# Side-chain changes in a minibinder against a bacterial VRR-NUC domain-containing protein

Target sequence: MSLEKALEKRLTNEVKKMKGLALKFWCVSFTGFPDRVVLIPLGKIFFIEFKDTGKKLSKRQELVHKLLIKLGFQVWVIDTQELLTGFLNAAKG

Starting binder sequence: MKDRKFELTATDKNGESATVTLTFNGDKPEGELTTDQKKPNLALVLLKAANAVVNSIAKKFKLSAEERLEIMEALGKRYGFTIEIKEIKQ

The two are predicted to dock like this:
């Protein structure tokens, strides 16, 4: 199982335990948008980008992530199980 | 099942705006958001984010077009945008 697939499976399972929703979606007409969203009860919204270890965001991804953050959304770039644990702990809080 | 199409325009207090077409196909769980705008701005990214949230909810819960649009408008307002909606009749 690839690292991304393992991270996705763990994210989905752990978010479900928090009574949340995790969705992967395609943005074929708008490149650079995070490919996953996580919704946690009481209105928590997180955008997730999984990357292979050491891979950089594209210039387009950087721009879109900055715009999302400027709007007030949380955007997490996750390329390790340790970072996923950090996200999951933050989402619980 | 007939598609329903809506034109959504998000505008903030500073006049930043974007207009998109949102299409609901009764056979698909997700609304399709399309635009001719190439360069993202805050309004466009807000509309994409709101659509992503609505689609996540709609995957688990059956939502009418009207319910989806109400959530879009509420998310817009939460993040400082007024979303104007016009249905495109076919």
């Amino acid at each position: 199982m690839s690292l991304e697939k393992a991270l996705e499976k763990r994210l989905t399972n752990e978010v479900k335990k928090m009574k949340g929703l995790a969705l992967k979606f395609w943005c074929v007409s708008f490149t650079g948008f995070p490919d996953r969203v996580v919704l946690i009860p009481l209105g928590k919204i997180f955008f997730i980008e999984f990357k292979d270890t050491g891979k950089k965001l594209s210039k387009r991804q950087e721009l879109v992530h900055k715009l999302l953050i400027k709007l007030g959304f949380q955007v997490w770039v996750i390329d390790t199980q340790e970072l996923l644990t950090g996200f999951l702990n933050a989402a619980k809080g | 099942m007939k598609d329903r199409k809506f034109e959504l325009t998000a505008t903030d207090k500073n006049g930043e705006s974007a207009t998109v077409t949102l299409t609901f196909n009764g056979d698909k769980p997700e609304g399709e958001l399309t635009t001719d705008q190439k360069k993202p701005n805050l309004a466009l990214v807000l509309l994409k984010a709101a659509n992503a949230v609505v689609n996540s909810i709609a995957k688990k819960f059956k939502l009418s077009a009207e319910e989806r649009l109400e959530i879009m408008e509420a998310l817009g307002k939460r993040y400082g945008f007024t979303i104007e909606i016009k249905e495109i009749k076919q």

The structures and binding effects described here, however plausible, were computed rather than measured.

## p.Tyr79Gly

The model said p.Tyr79Gly left the interface about as strong as in the starting design, the initial template. The binder's Tyr79 had rested against target Phe73, whereas glycine only grazed Phe73 and Leu71. The binder shifted, losing contact with target Arg60 but gaining contacts with Phe25 and Phe33, perhaps in compensation. The template was kept.

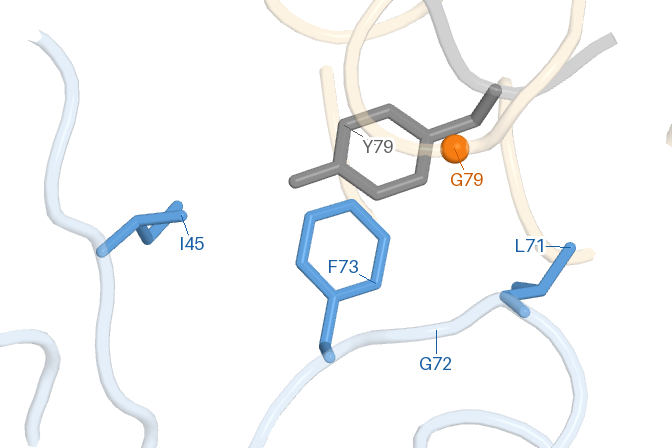
The p.Tyr79Gly change near target Leu71 and Phe73, with the old side chain gray, the new one orange and target residues blue. Dashes in these pictures mark polar contacts in a single prediction; some don't hold up in repeat predictions, and the text doesn't count them.

## p.Ile57Leu

In the p.Ile57Leu variant, predicted recognition of the target roughly equaled the template's. Both isomers lay against target Leu39, suggesting that the branch point mattered little. Ile57 stayed.

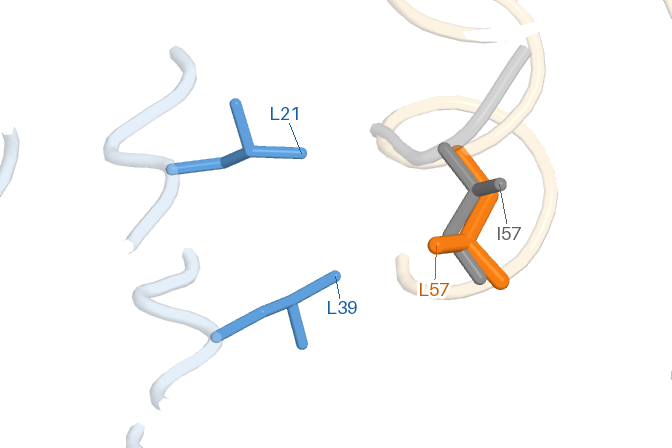
The p.Ile57Leu change beside target Leu21 and Leu39.

## p.Leu46Pro

With p.Leu46Pro, binding was expected to fall sharply. Leu46, in the binder's first helix, had touched target Leu71; the variant could not be placed reliably and was dropped. Proline lacks an amide hydrogen and probably disturbed the helix.

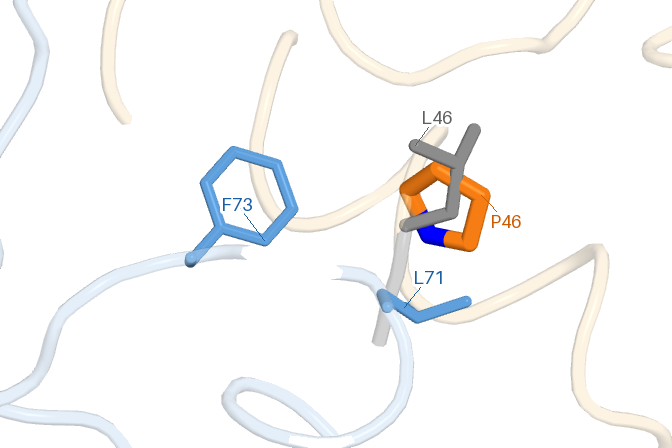
The p.Leu46Pro change near target Leu71 and Phe73.

## p.Val45Asp and p.Ser56Tyr

This variant showed greatly reduced predicted binding and was discarded. The binder's Val45 had nestled among target Leu67, Leu68 and Leu71, and its Ser56 against Leu23. No dependable pose emerged. A buried charge at 45 or excess bulk at 56 could have been responsible.

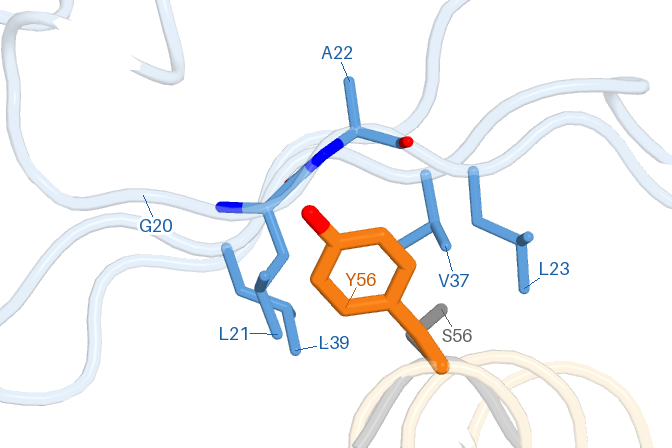
The p.Ser56Tyr change near target Leu23, Val37 and Leu39, with the variant laid onto the template's pose.

## p.Asn51His

The model said p.Asn51His strengthened the interface, and this variant became the template. Neither residue at this first-helix position touched the target consistently, so the contacts did not explain the gain.

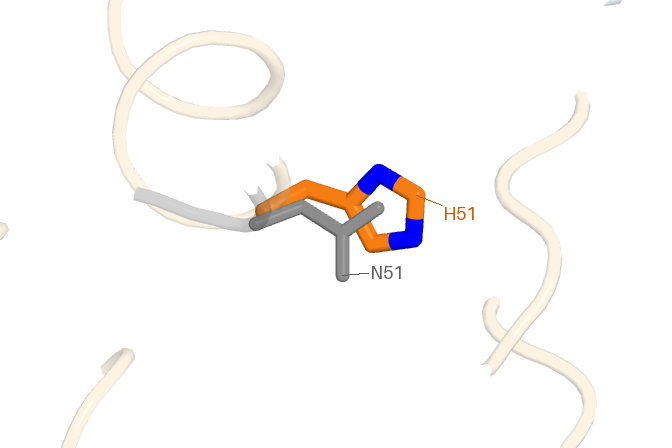
The p.Asn51His change, with no target residue close enough to draw.

## p.Val53Phe

In the p.Val53Phe variant, predicted recognition was far poorer than in the template. The binder's Val53 had fitted against Leu39 and Ile45 on the target's strands. With phenylalanine the pose became uncertain, probably because the ring was too large, and valine was retained.

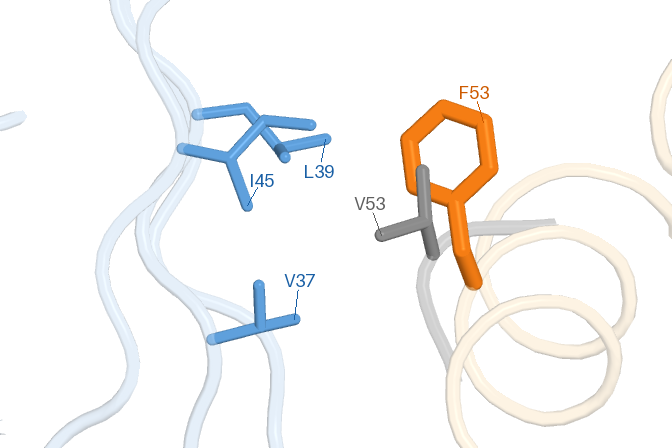
The p.Val53Phe change facing target Val37, Leu39 and Ile45.

## p.Ala49Ile

Once p.Ala49Ile was introduced, binding was expected to decrease steeply. The binder's Ala49 had sat against target Phe33, Phe47 and Phe73, and the variant yielded no trustworthy pose. Those rings apparently left room for a methyl group but not a branched chain. Alanine stayed.

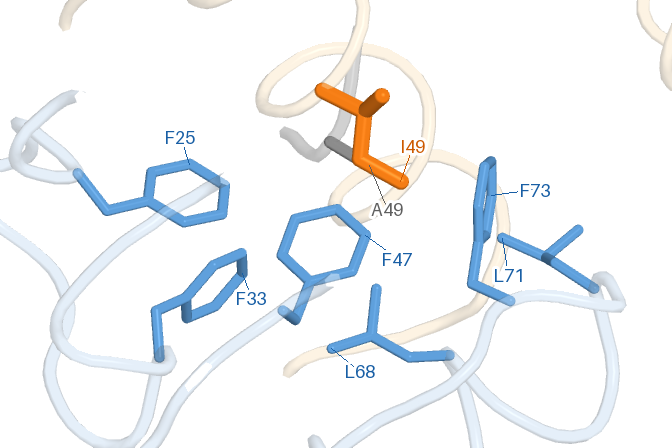
The p.Ala49Ile change among target Phe33, Phe47 and Phe73.

## p.Asn55Gln

The p.Asn55Gln variant showed improved predicted binding and was carried forward. The binder's Asn55 had made no lasting target contact, while the longer glutamine just reached target Phe25. So light a touch explained little; glutamine's greater preference for helices may have helped.

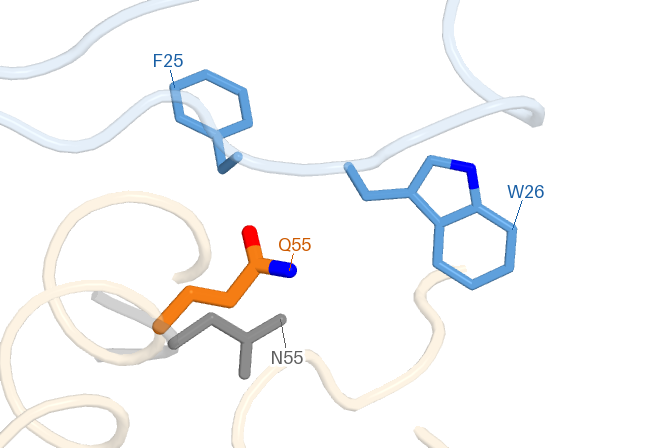
The p.Asn55Gln change near target Phe25 and Trp26.

## p.Leu42Pro

The model said p.Leu42Pro weakened the interface severely. The binder's Leu42 had spanned Leu67, Lys70 and Leu71 on a target helix. Proline kept only Leu67, and the binder's Leu46 also lost target Leu71. The short ring seemed unable to cover this surface, and the change was rejected.

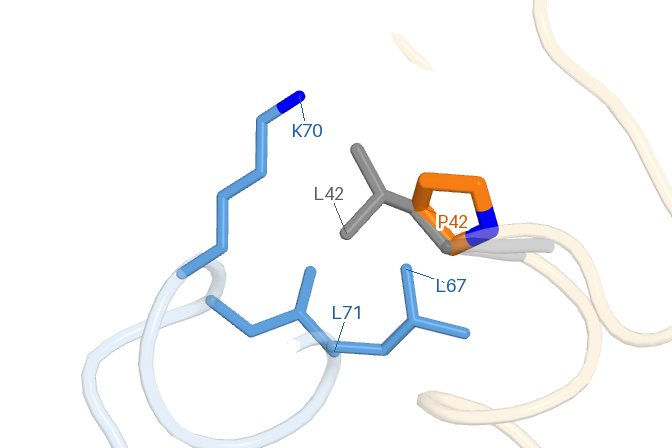
The p.Leu42Pro change against target Leu67, Lys70 and Leu71.

## p.Thr34Ile and p.Leu42Phe

In this variant, predicted recognition was poorer than in the template, which was kept. On a binder strand, Ile34 brushed target Ser29 as threonine had. The binder's Phe42 preserved leucine's partners, but Leu46 again parted from target Leu71. The ring may have disturbed neighboring packing, although neither change was tested alone.

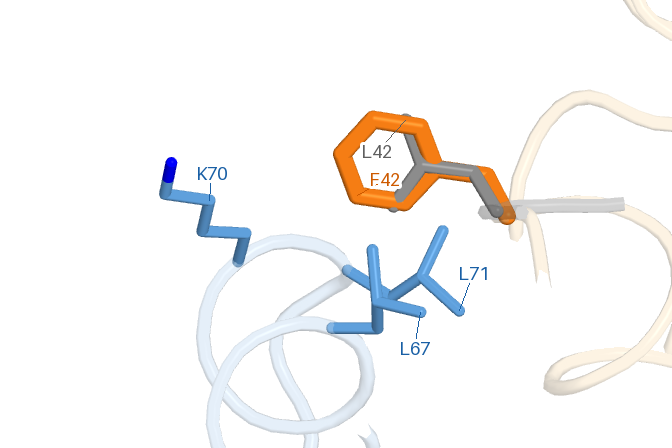
The p.Leu42Phe change against target Leu67, Lys70 and Leu71.

## p.Pro40Lys

With p.Pro40Lys, binding was expected to stay about level. Pro40, in a binder loop, had leaned on target Arg60, Leu63 and Leu67; lysine instead put a positive charge near Arg60. The pose shifted, breaking backbone hydrogen bonds from the binder to target Ser29 and Arg60. New contacts with target Trp26, Phe33 and Phe47 may have offset this. The template was unchanged.

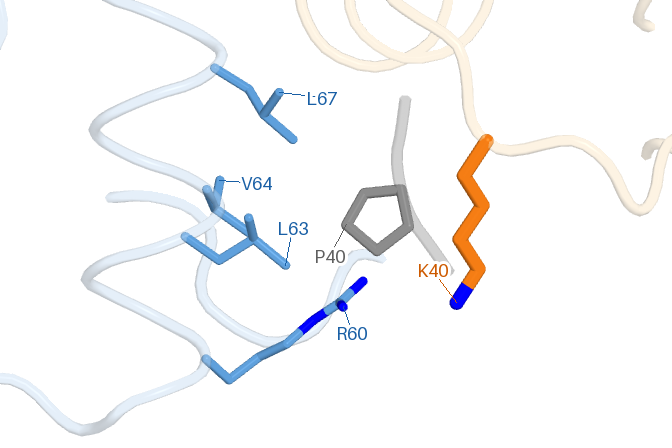
The p.Pro40Lys change near target Arg60, Leu63 and Leu67.

## p.Lys48Tyr and p.Gln55Leu

This variant showed greatly improved predicted binding and became the template. The binder's Lys48 had lain along target Phe25, Cys27, Phe30 and Phe33. Tyrosine gave up Phe25, kept the others and hydrogen-bonded to Ser29, while the binder's Leu55 only skimmed target Leu23 and Phe25. Elsewhere, the binder's backbone hydrogen bond to Ser29 passed from Leu33 to Thr35, its Glu32 met target Val28, and its Ala52 reached target Val37. A ring with a hydroxyl plausibly suited this aromatic loop and its serine, but the gain belonged to the pair of changes.

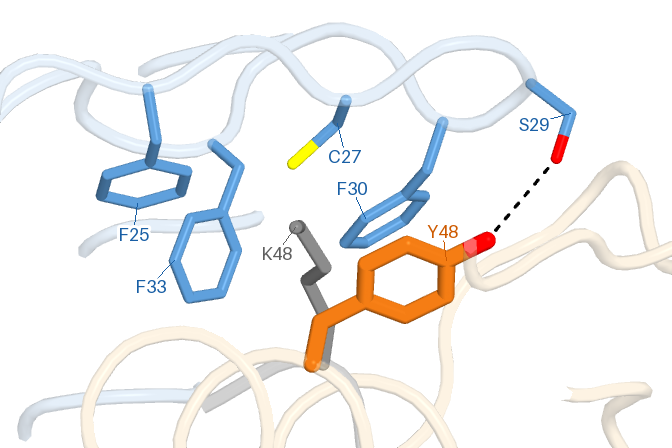
The p.Lys48Tyr change among target Cys27, Ser29, Phe30 and Phe33.

## p.Val45Gly and p.Leu46Asp

The model said p.Val45Gly with p.Leu46Asp greatly weakened the interface. Between them, the binder's Val45 and Leu46 had covered target Phe30, Leu67, Leu68, Leu71 and Phe73. The variant had no convincing pose and was set aside. Removing a side chain and adding a charge could each have spoiled this hydrophobic patch.

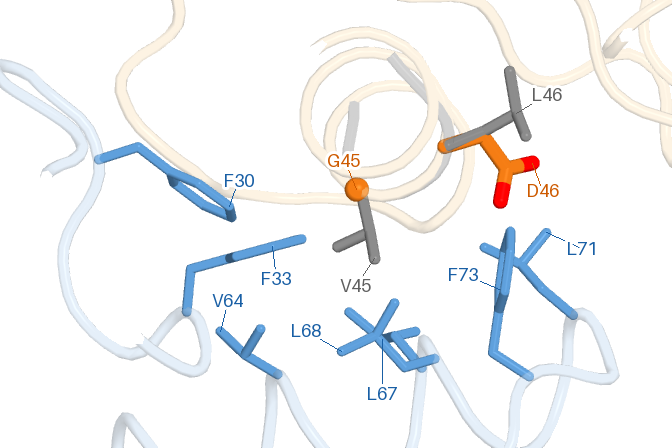
The p.Val45Gly and p.Leu46Asp changes near target Leu67, Leu68, Leu71 and Phe73, with the variant laid onto the template's pose.

## p.Glu32Arg and p.Thr34Phe

In this variant, predicted recognition was about equal to the template's. The binder's Arg32 touched target Val28 as glutamate had, and its Phe34 met target Ser29 more fully than threonine. This strand appeared tolerant of charge reversal and bulk together, but neither change was adopted.

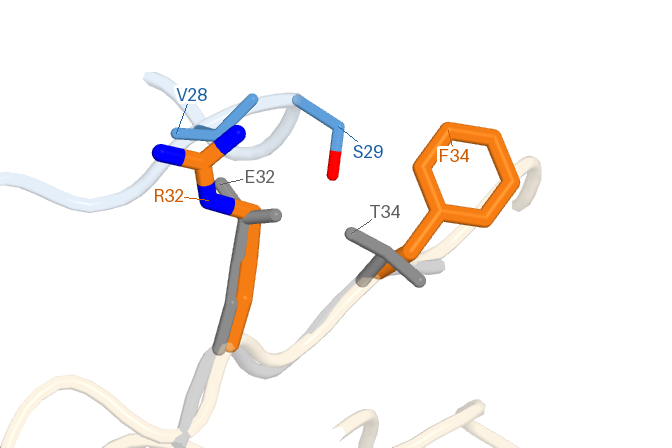
The p.Glu32Arg and p.Thr34Phe changes beside target Val28 and Ser29.

## p.Ser56Tyr

With p.Ser56Tyr alone, binding was expected to drop substantially. The binder's Ser56 had tucked against target Leu23 and Leu39; tyrosine traded Leu39 for Leu21. Although the binder's Leu55 settled onto target Phe25, its Leu46, Ala52 and Lys60 lost Phe73, Val37 and Leu21, respectively. The ring probably wedged the helix away, so it might also have sufficed for the earlier loss alongside p.Val45Asp. Serine stayed.

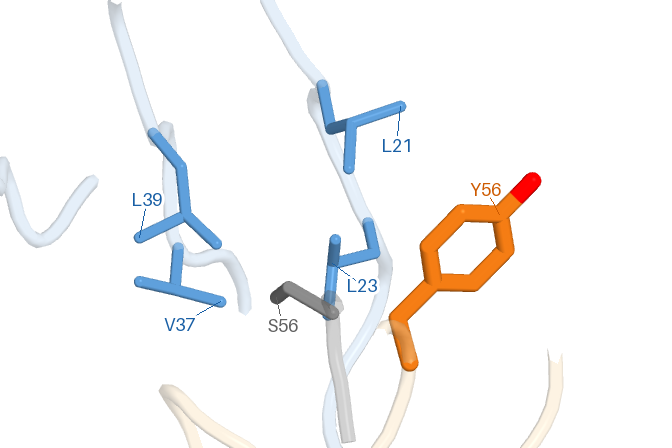
The p.Ser56Tyr change near target Leu21, Leu23 and Leu39.

## p.Ala52Asn

The p.Ala52Asn variant showed much weaker predicted binding and was not kept. The binder's Ala52 had fitted against target Phe25, Val37 and Phe47. Asparagine retained only Phe25 and hydrogen-bonded to the backbone of target Trp26, while the binder's Ile57 lost target Leu39. The new bond apparently could not pay for a larger, polar group in a snug hydrophobic site.

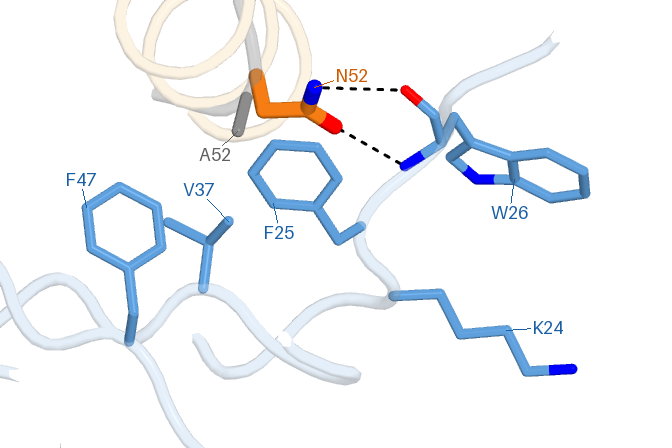
The p.Ala52Asn change near target Phe25, Trp26, Val37 and Phe47.

## p.Glu32Asp

The model said p.Glu32Asp left the interface essentially as strong as before. The shorter aspartate no longer held the binder's contact with target Val28, suggesting that this contact contributed little. Glu32 remained.

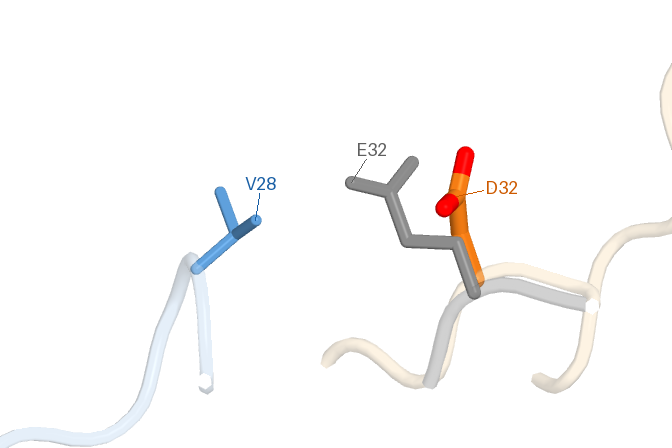
The p.Glu32Asp change near target Val28.

## p.Val53Gly

In the p.Val53Gly variant, predicted recognition was far poorer than in the template, and the change was rejected. Glycine scarcely reached valine's partners, target Leu39 and Ile45. Despite new contacts with target Phe25 and Val64, the binder's Leu46 lost Leu71 and Phe73, and its Arg78 lost a hydrogen bond to the target's Gly43 backbone. Together with p.Val53Phe, this suggested a site needing an intermediate size, though glycine may also have loosened the helix.

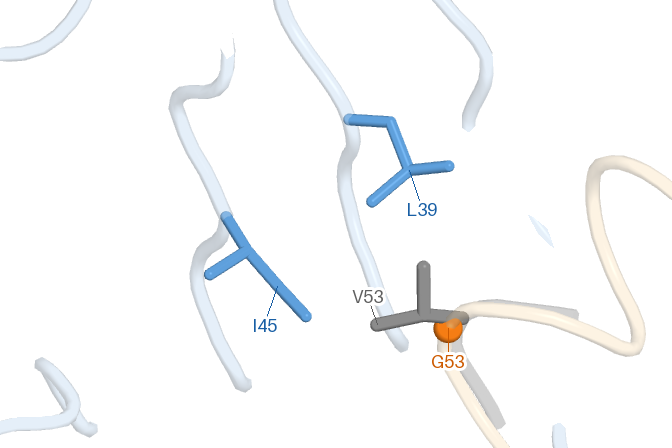
The p.Val53Gly change facing target Leu39 and Ile45.

## The resulting design

The best design carried p.Lys48Tyr, p.Asn51His and p.Asn55Leu, the last by way of glutamine. It was predicted to bind far better than the starting design, with a confidently modeled interface.

Final binder sequence: MKDRKFELTATDKNGESATVTLTFNGDKPEGELTTDQKKPNLALVLLYAAHAVVLSIAKKFKLSAEERLEIMEALGKRYGFTIEIKEIKQ

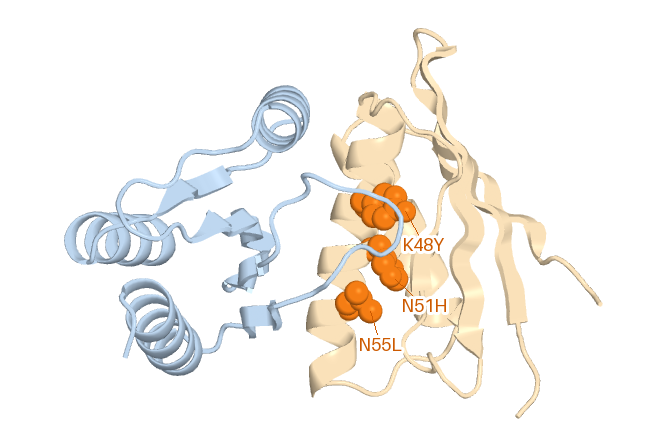
The final complex, with the target pale blue, the binder pale orange and side chains that differ from the start as orange spheres.

## What the target wanted from a binder

The predictions favored a binder helix closely fitted to a hydrophobic surface. Aliphatic Leu42, Val45 and Leu46 covered the target helix around Leu67 and Leu71. Small side chains suited binder positions 49, 52 and 56, with alanines against the target's phenylalanines and serine against its Leu23 and Leu39. Between them, medium-sized Val53 met target Leu39 and Ile45. Tyr48, facing the target's aromatic loop, was favored jointly with Leu55, and His51 helped without a steady contact.

Binder positions 32, 34, 40, 57 and 79 tolerated the changes tried, without gain. The predictions argued against proline at 42 or 46, extra bulk at 49, 53 or 56, asparagine at 52 and glycine at 53. Glycine or aspartate on the patch at 45 and 46 also looked unfavorable, though only paired changes tested this.